A glutamine, its polar side chain set among leucine, isoleucine and valine residues, marked the site on prefoldin subunit alpha from Methanopyri against which this nanobody was modelled. All structures and binding effects described here were computed, and none was measured.

Target sequence: MAEKKNEQEIQQELQRLIAEINRLQGQMEAINAQIDLIESSISELNRVEETLKGVKELEGDEEVLVPVGAQSFVRACVTDTERVIVGIGAGVAVERTIDEALESIDDQRQELEKARAEAQQKLQELAQELQEKQRKAQELAQQLEGAQRIAQQSGGG

Starting nanobody: QVQLVESGGGLVQPGGSLRLSCAASGSNGVSREMGWYRQAPGEQRESVASMHFLFDEDYADSVKGRFTISRDNAKNTVALQMNSLKPEDTAVYYCHADVFAPFSRVDYWGQGTQVTVSS

The predicted pose of the binder on its target:
Amino acid sequence: MAEKKNEQEIQQELQRLIAEINRLQGQMEAINAQIDLIESSISELNRVEETLKGVKELEGDEEVLVPVGAQSFVRACVTDTERVIVGIGAGVAVERTIDEALESIDDQRQELEKARAEAQQKLQELAQELQEKQRKAQELAQQLEGAQRIAQQSGGG
Amino acid sequence: QVQLVESGGGLVQPGGSLRLSCAASGSNGVSREMGWYRQAPGEQRESVASMHFLFDEDYADSVKGRFTISRDNAKNTVALQMNSLKPEDTAVYYCHADVFAPFSRVDYWGQGTQVTVSS
């Protein structure tokens, strides 16, 4: 008697593979969302860096516009162009020179770029795994269709 | 400002189960790692379980096979399923998050939830 995979065995394996495909797609969506957050954080760091460099070049009599809401401003002068007050978490703020703050921003940017690269590499790995499982699922679906056609022809069913 | 709020602690008999949950609020940054620490009276706080944002899990040897960490990124929550609890697991359990911030990495801690394993 020739060994044949029965229709039930093929269907069970196909269902398992579809579940794995759905899991991989969910993971990839979550990682893409994390990459978006990382990129937004890098953009914020770049804006802060630009602002701090601008403050460092201000002379003592130059006016800046400070937003007060409702698209309205007050004029002010930056009285300290060498030091800034920066938040370091948990509601704590400390005074640092602008050069120290720029160094910290550069360190944090490097960490975020590393995290983005790791996430992008993980996405590539998941995409390759997804593609292979999709190929296998297509093969099983074709086997299932063939098995059903043969059963219908021979079984009268 | 990030706030971590734990729930799910309580009194349970040896061999029992508890599920801890931690919700993070106020976060606009990337949480690099979230997890759980515990501290028993007179002892140092120790890591129990953690999950990296790319889904790598790490467990203390004393809880491997009994505890399972999971993370719901949509709800920004992390949970700890604790099975086969032992009296040695009695401690205050703290939620922890390691967050990227512009000027430093920032650690946030919850206030803790008591887990007591006793007959």

That glutamine, target Q108, formed a backbone hydrogen bond with binder A101 in CDR3. In the same loop, F100 lay against target E111, L112 and A115, P102 met target L45, and V106 covered target G89. Binder F103 sat among target V86, A101, S104 and I105, where a strand met a helix.

CDR1 placed V30 against target L37 and I38. In CDR2, F53 touched target Q34, I38 and A115, L54 reached target I31, E118, A119 and K122, and F55 rested on target Q27, A30 and I31. This design was the first incumbent, the best so far against which a candidate was judged.

The first candidate, S104L+Y108H, was predicted to weaken binding. Leucine only grazed target I88 and Q108, as serine had, so its added hydrophobic bulk found no new packing. Histidine gave up the tyrosine's light touch on target A90. Either CDR3 edit could have been responsible.

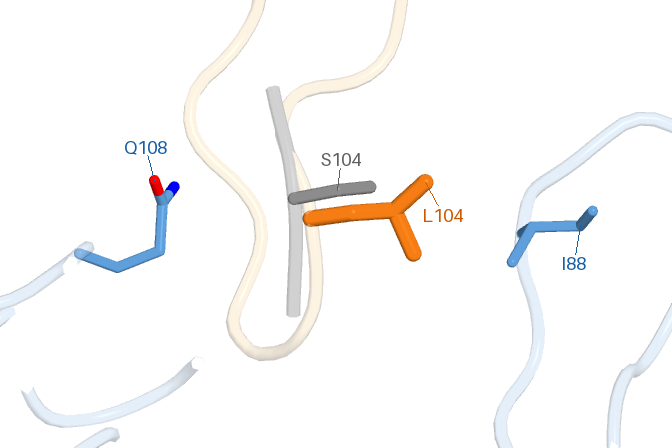
Binder edit S104L beside target I88 and Q108, with the old side chain gray, the new one orange and target residues blue. Dashes in these pictures mark polar contacts in a single prediction; the text goes by what most predictions agree on, which may be fewer bonds.

F55L+F103Q was also expected to weaken binding. Leucine lost target A30, and neighbouring binder L54 lost target I31. Glutamine kept target V86 and A101 but not S104 or I105, suggesting that a flexible amide filled this largely nonpolar patch less well than a ring.

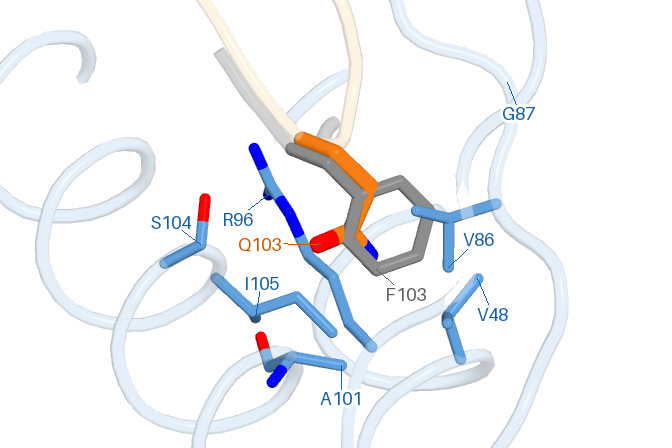
F103Q among target V86, A101, S104 and I105.

With F53Y+F103S, predicted binding weakened sharply. The complex had no reliable arrangement, so new contacts could not be read. Serine removed the ring that had spanned target V86 and I105, a more drastic change than adding a hydroxyl to binder F53, though this pair alone could not assign the loss.

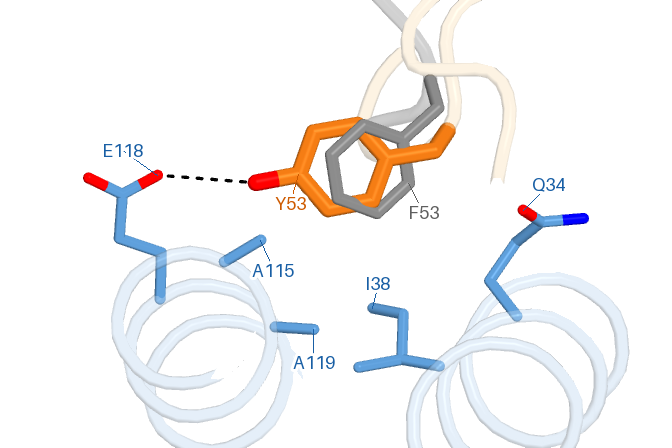
F53Y with target Q34, I38, A115 and E118.

V30I+S104A left predicted binding about the same, and the starting design remained the incumbent. Isoleucine met target L37 and I38 just as valine had, while alanine settled against target I88. These small hydrophobic additions brought no evident net gain.

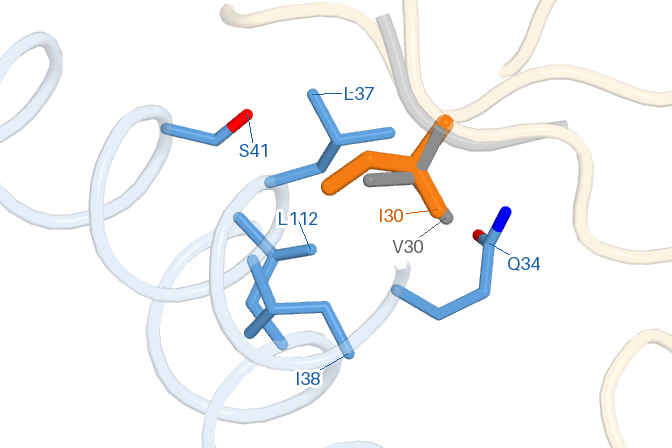
V30I near target L37, I38 and L112.

F100D+Y108H was predicted to weaken binding greatly, and no dependable complex emerged. Aspartate replaced a ring that had covered target E111, L112 and A115. It probably both sacrificed packing and brought a negative charge close to the glutamate, although the histidine may have contributed.

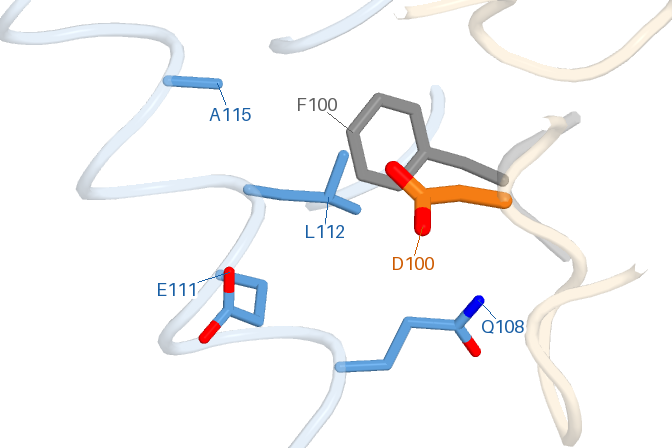
F100D with target Q108, E111, L112 and A115.

Modelled binding also weakened greatly with F100R+A101S, leaving the nanobody's placement unresolved. Arginine could in principle pair with target E111, but positive charge seemed no better a substitute for the ring than negative charge. Any effect of serine on the backbone bond to target Q108 was unknown.

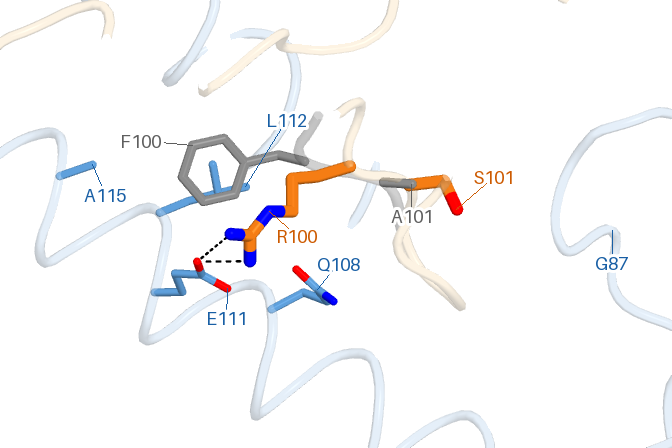
F100R+A101S alongside target Q108, E111 and L112.

For L54F+F100D, the prediction was again much weaker binding, with no trustworthy structure. Phenylalanine added bulk where leucine had fitted between target I31 and A119. Since each candidate with a charge at binder position 100 had fared badly, aspartate was the likelier cause, and L54F could not be judged separately.

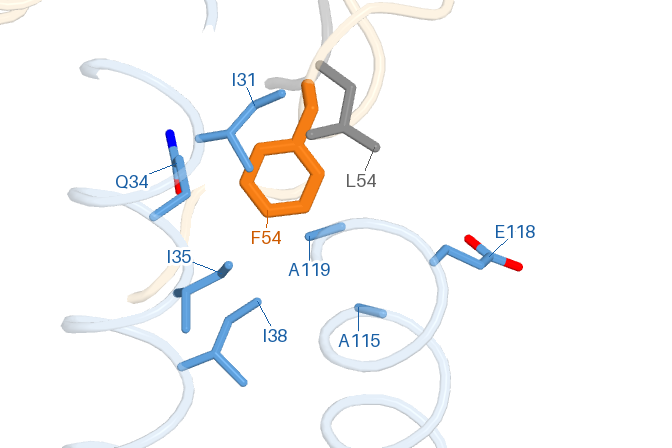
L54F near target I31, E118 and A119.

V30T+V106L was computed to weaken binding. Threonine, similar to valine in shape but polar, kept target I38 and lost L37, plausibly because a hydroxyl suited that hydrophobic pair poorly. Leucine still covered target G89, and a new contact between binder F53 and target A119 did not rescue the candidate.

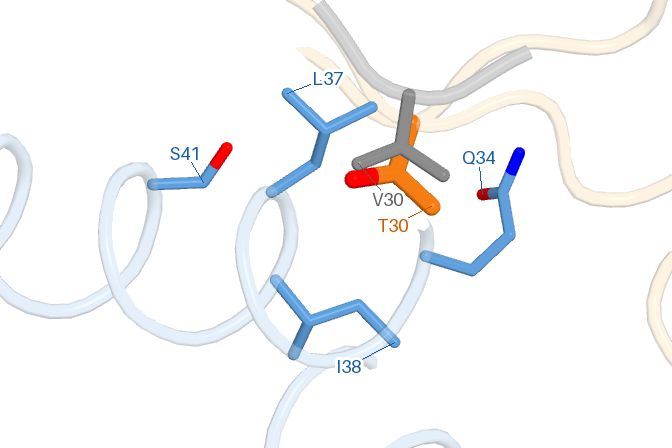
V30T beside target Q34, L37, I38 and S41.

F55M+F103Y was predicted to strengthen binding, and both edits passed into a new incumbent. Tyrosine preserved the ring's contacts with target V86, A101, S104 and I105. Methionine held only target A30 in this model, and binder L54 lost target I31. The contacts did not explain the gain, and neither edit could take sole credit.

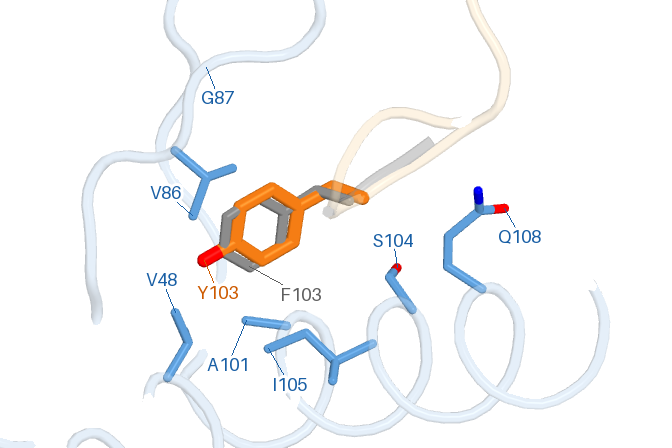
F103Y among target V86, A101, S104 and I105.

Against that incumbent, S104Y+V106L was expected to weaken binding. Both new side chains packed against target I88, the tyrosine hydrogen bonded to target R96, and binder V30 reached target L112. However, binder A101 lost its backbone bond to target Q108. The larger residues may have shifted CDR3, costing more than the added contacts returned.

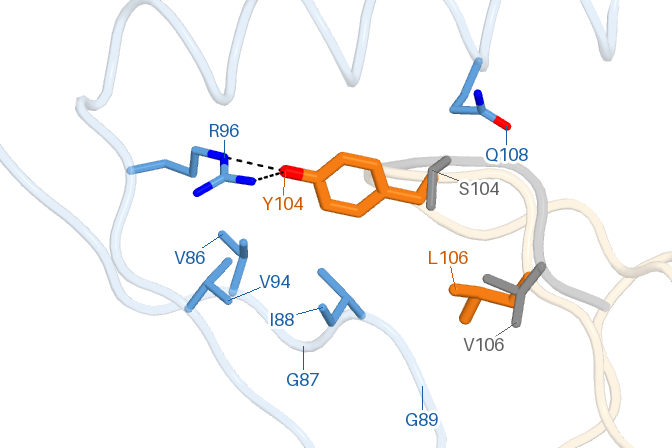
S104Y+V106L with target I88, G89, R96 and Q108.

G29F+S104A strengthened predicted binding and was carried forward with F55M+F103Y. The new CDR1 phenylalanine only brushed target L37, where glycine had made no lasting contact, and alanine only skimmed target Q108. Elsewhere, binder V30 gained target L112 and binder R105 formed a salt bridge with target E111, while binder D56 lost one with target K122. The benefit may therefore have come indirectly, through the way the loops sat. S104A had earlier appeared in a neutral pair, which hinted at a role for G29F without isolating it.

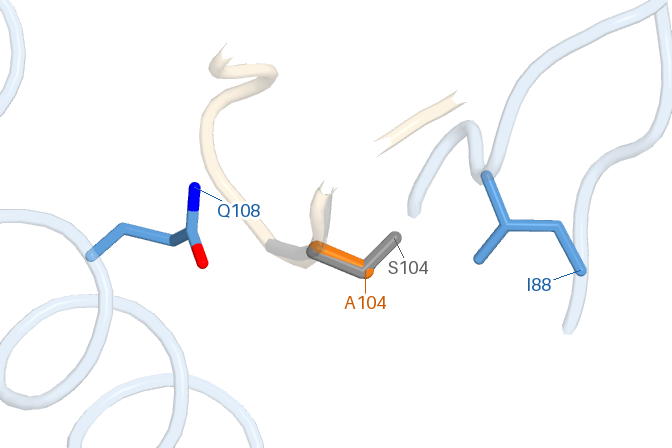
Binder edit S104A beside target I88 and Q108.

P102L+Y103F was predicted to weaken binding relative to the updated incumbent. Leucine added target E44 to proline's contact with L45, phenylalanine kept the tyrosine's partners, and binder A104 gained a backbone hydrogen bond to target Q108. Nothing in those contacts accounted for the decline.

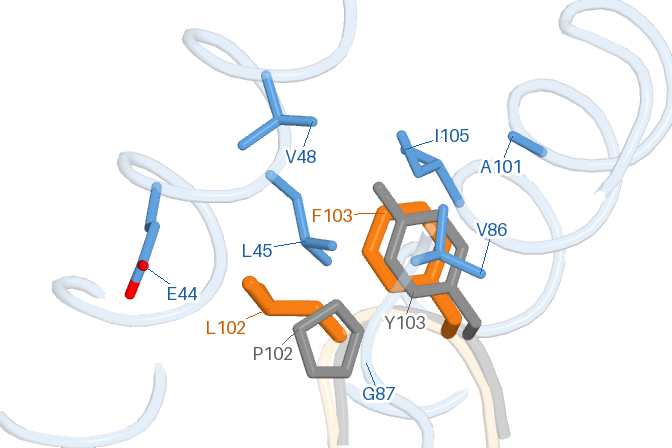
P102L+Y103F with target E44, L45, V86 and I105.

Computed binding was essentially unchanged by R32H+F100Y, which was not kept. Histidine gave up arginine's salt bridge with target E118, and binder F53 lost target Q34, while tyrosine maintained the packing on target E111 and L112. This supported a preference for a ring at binder position 100 and suggested that the salt bridge was dispensable.

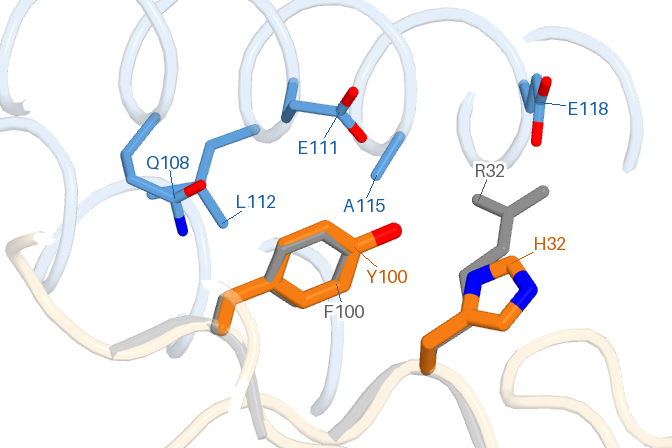
R32H+F100Y near target E111, L112 and E118.

V30I+A101G made little difference to expected binding, so the incumbent stood. Isoleucine retained target L37 and I38 while trading L112 for Q34, and binder P102 lost target L45. Glycine preserved the hydrogen bond to target Q108, as suits an interaction that needs only the binder's backbone.

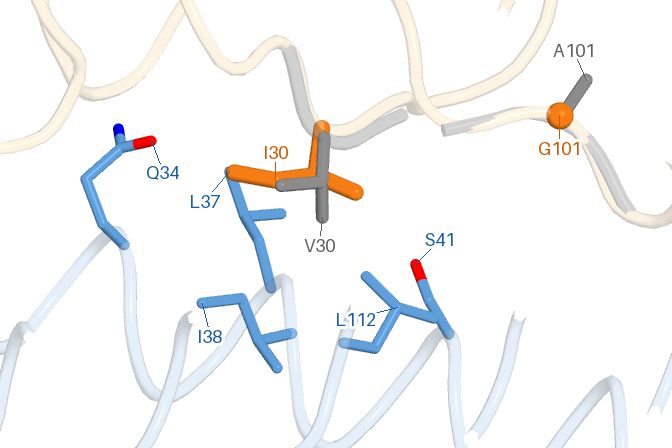
V30I+A101G with target Q34, L37, I38 and L112.

A101G+P102L likewise left predicted binding about level and was set aside. The backbone bond to target Q108 persisted, and leucine again touched target E44 as well as L45. Because P102L was tolerated here, removing the tyrosine hydroxyl became the likelier reason for the decline with P102L+Y103F, unless glycine had compensated for the leucine.

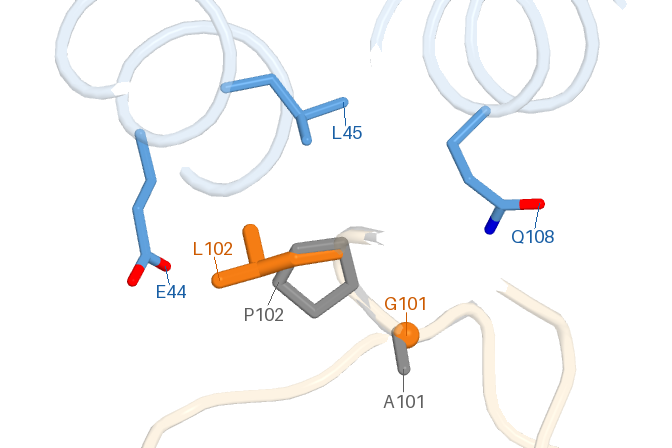
A101G+P102L beside target E44, L45 and Q108.

P102S+Y103R was modelled to weaken binding. Serine let go of target L45, and arginine made only glancing contact with target V86, G87, I88 and Q108 in place of the ring's packing. Binder R32 switched its salt bridge from target E118 to E111, and binder A101 gained contacts with target Q108 and E111. Binder V30 and F53 lost target L112 and Q34, respectively. Loosening this part of CDR3 seemed to disturb the wider interface.

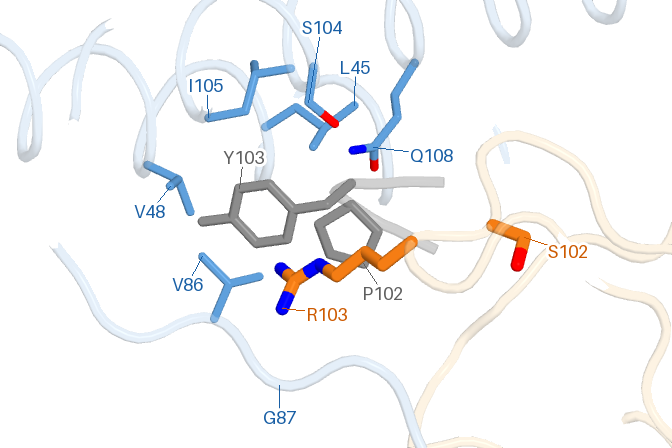
P102S+Y103R with target L45, V86, I105 and Q108.

F53Y+Y108S produced no clear change in predicted binding and did not replace the incumbent. Tyrosine kept target Q34, I38 and A115 and added hydrogen bonds to target E118 and the backbone of A115. Serine lost faint contacts with target G89 and A90. The new bonds may only have repaid the cost of taking a hydroxyl out of water, or the edits may have offset each other. Tolerance of F53Y here pointed to F103S as the main liability in F53Y+F103S.

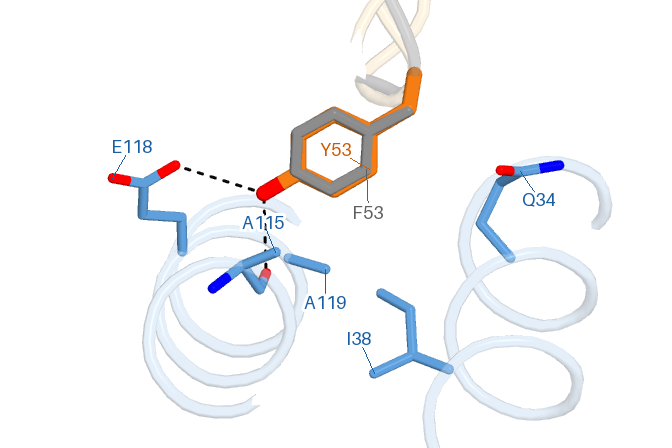
F53Y beside target Q34, I38, A115 and E118.

The best design overall carried G29F+F55M+F103Y+S104A. It was predicted to bind more strongly than the starting nanobody, with moderate confidence in its modelled interface.

Final nanobody: QVQLVESGGGLVQPGGSLRLSCAASGSNFVSREMGWYRQAPGEQRESVASMHFLMDEDYADSVKGRFTISRDNAKNTVALQMNSLKPEDTAVYYCHADVFAPYARVDYWGQGTQVTVSS

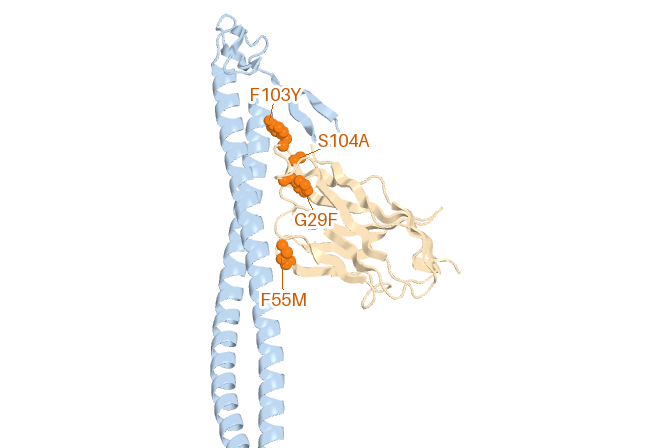
The whole final complex, with the target pale blue, the binder pale orange and side chains that differ from the start as orange spheres.

The predictions favored a binder that laid aromatic and aliphatic side chains along the target's helices and adjoining strand, although every edit was tested in a pair and single-position preferences remained inferences. The clearest were for rings in CDR3: phenylalanine or tyrosine at position 100 against target E111 and L112, and preferably tyrosine at 103 against target V86, A101, S104 and I105. Alanine or glycine at binder position 101 supported the backbone bond to target Q108, and small residues fared best at binder position 104. In the best design, binder R105 paired with target E111, P102 met target L45, and V106 covered target G89.

Outside CDR3, the models favored valine or isoleucine at binder position 30 against target L37 and I38, and accepted either phenylalanine or tyrosine at 53 against target I38 and A115. Binder L54 lay on target E118, A119 and K122, and M55 on target Q27 and A30 in the final model; M55 and F29 each arrived in a favorable pair. The predictions disfavored candidates with a charge at binder position 100, no ring at 103, a polar residue at 30, or added bulk at 104 and 106 beyond alanine and valine, even when that bulk made new contacts.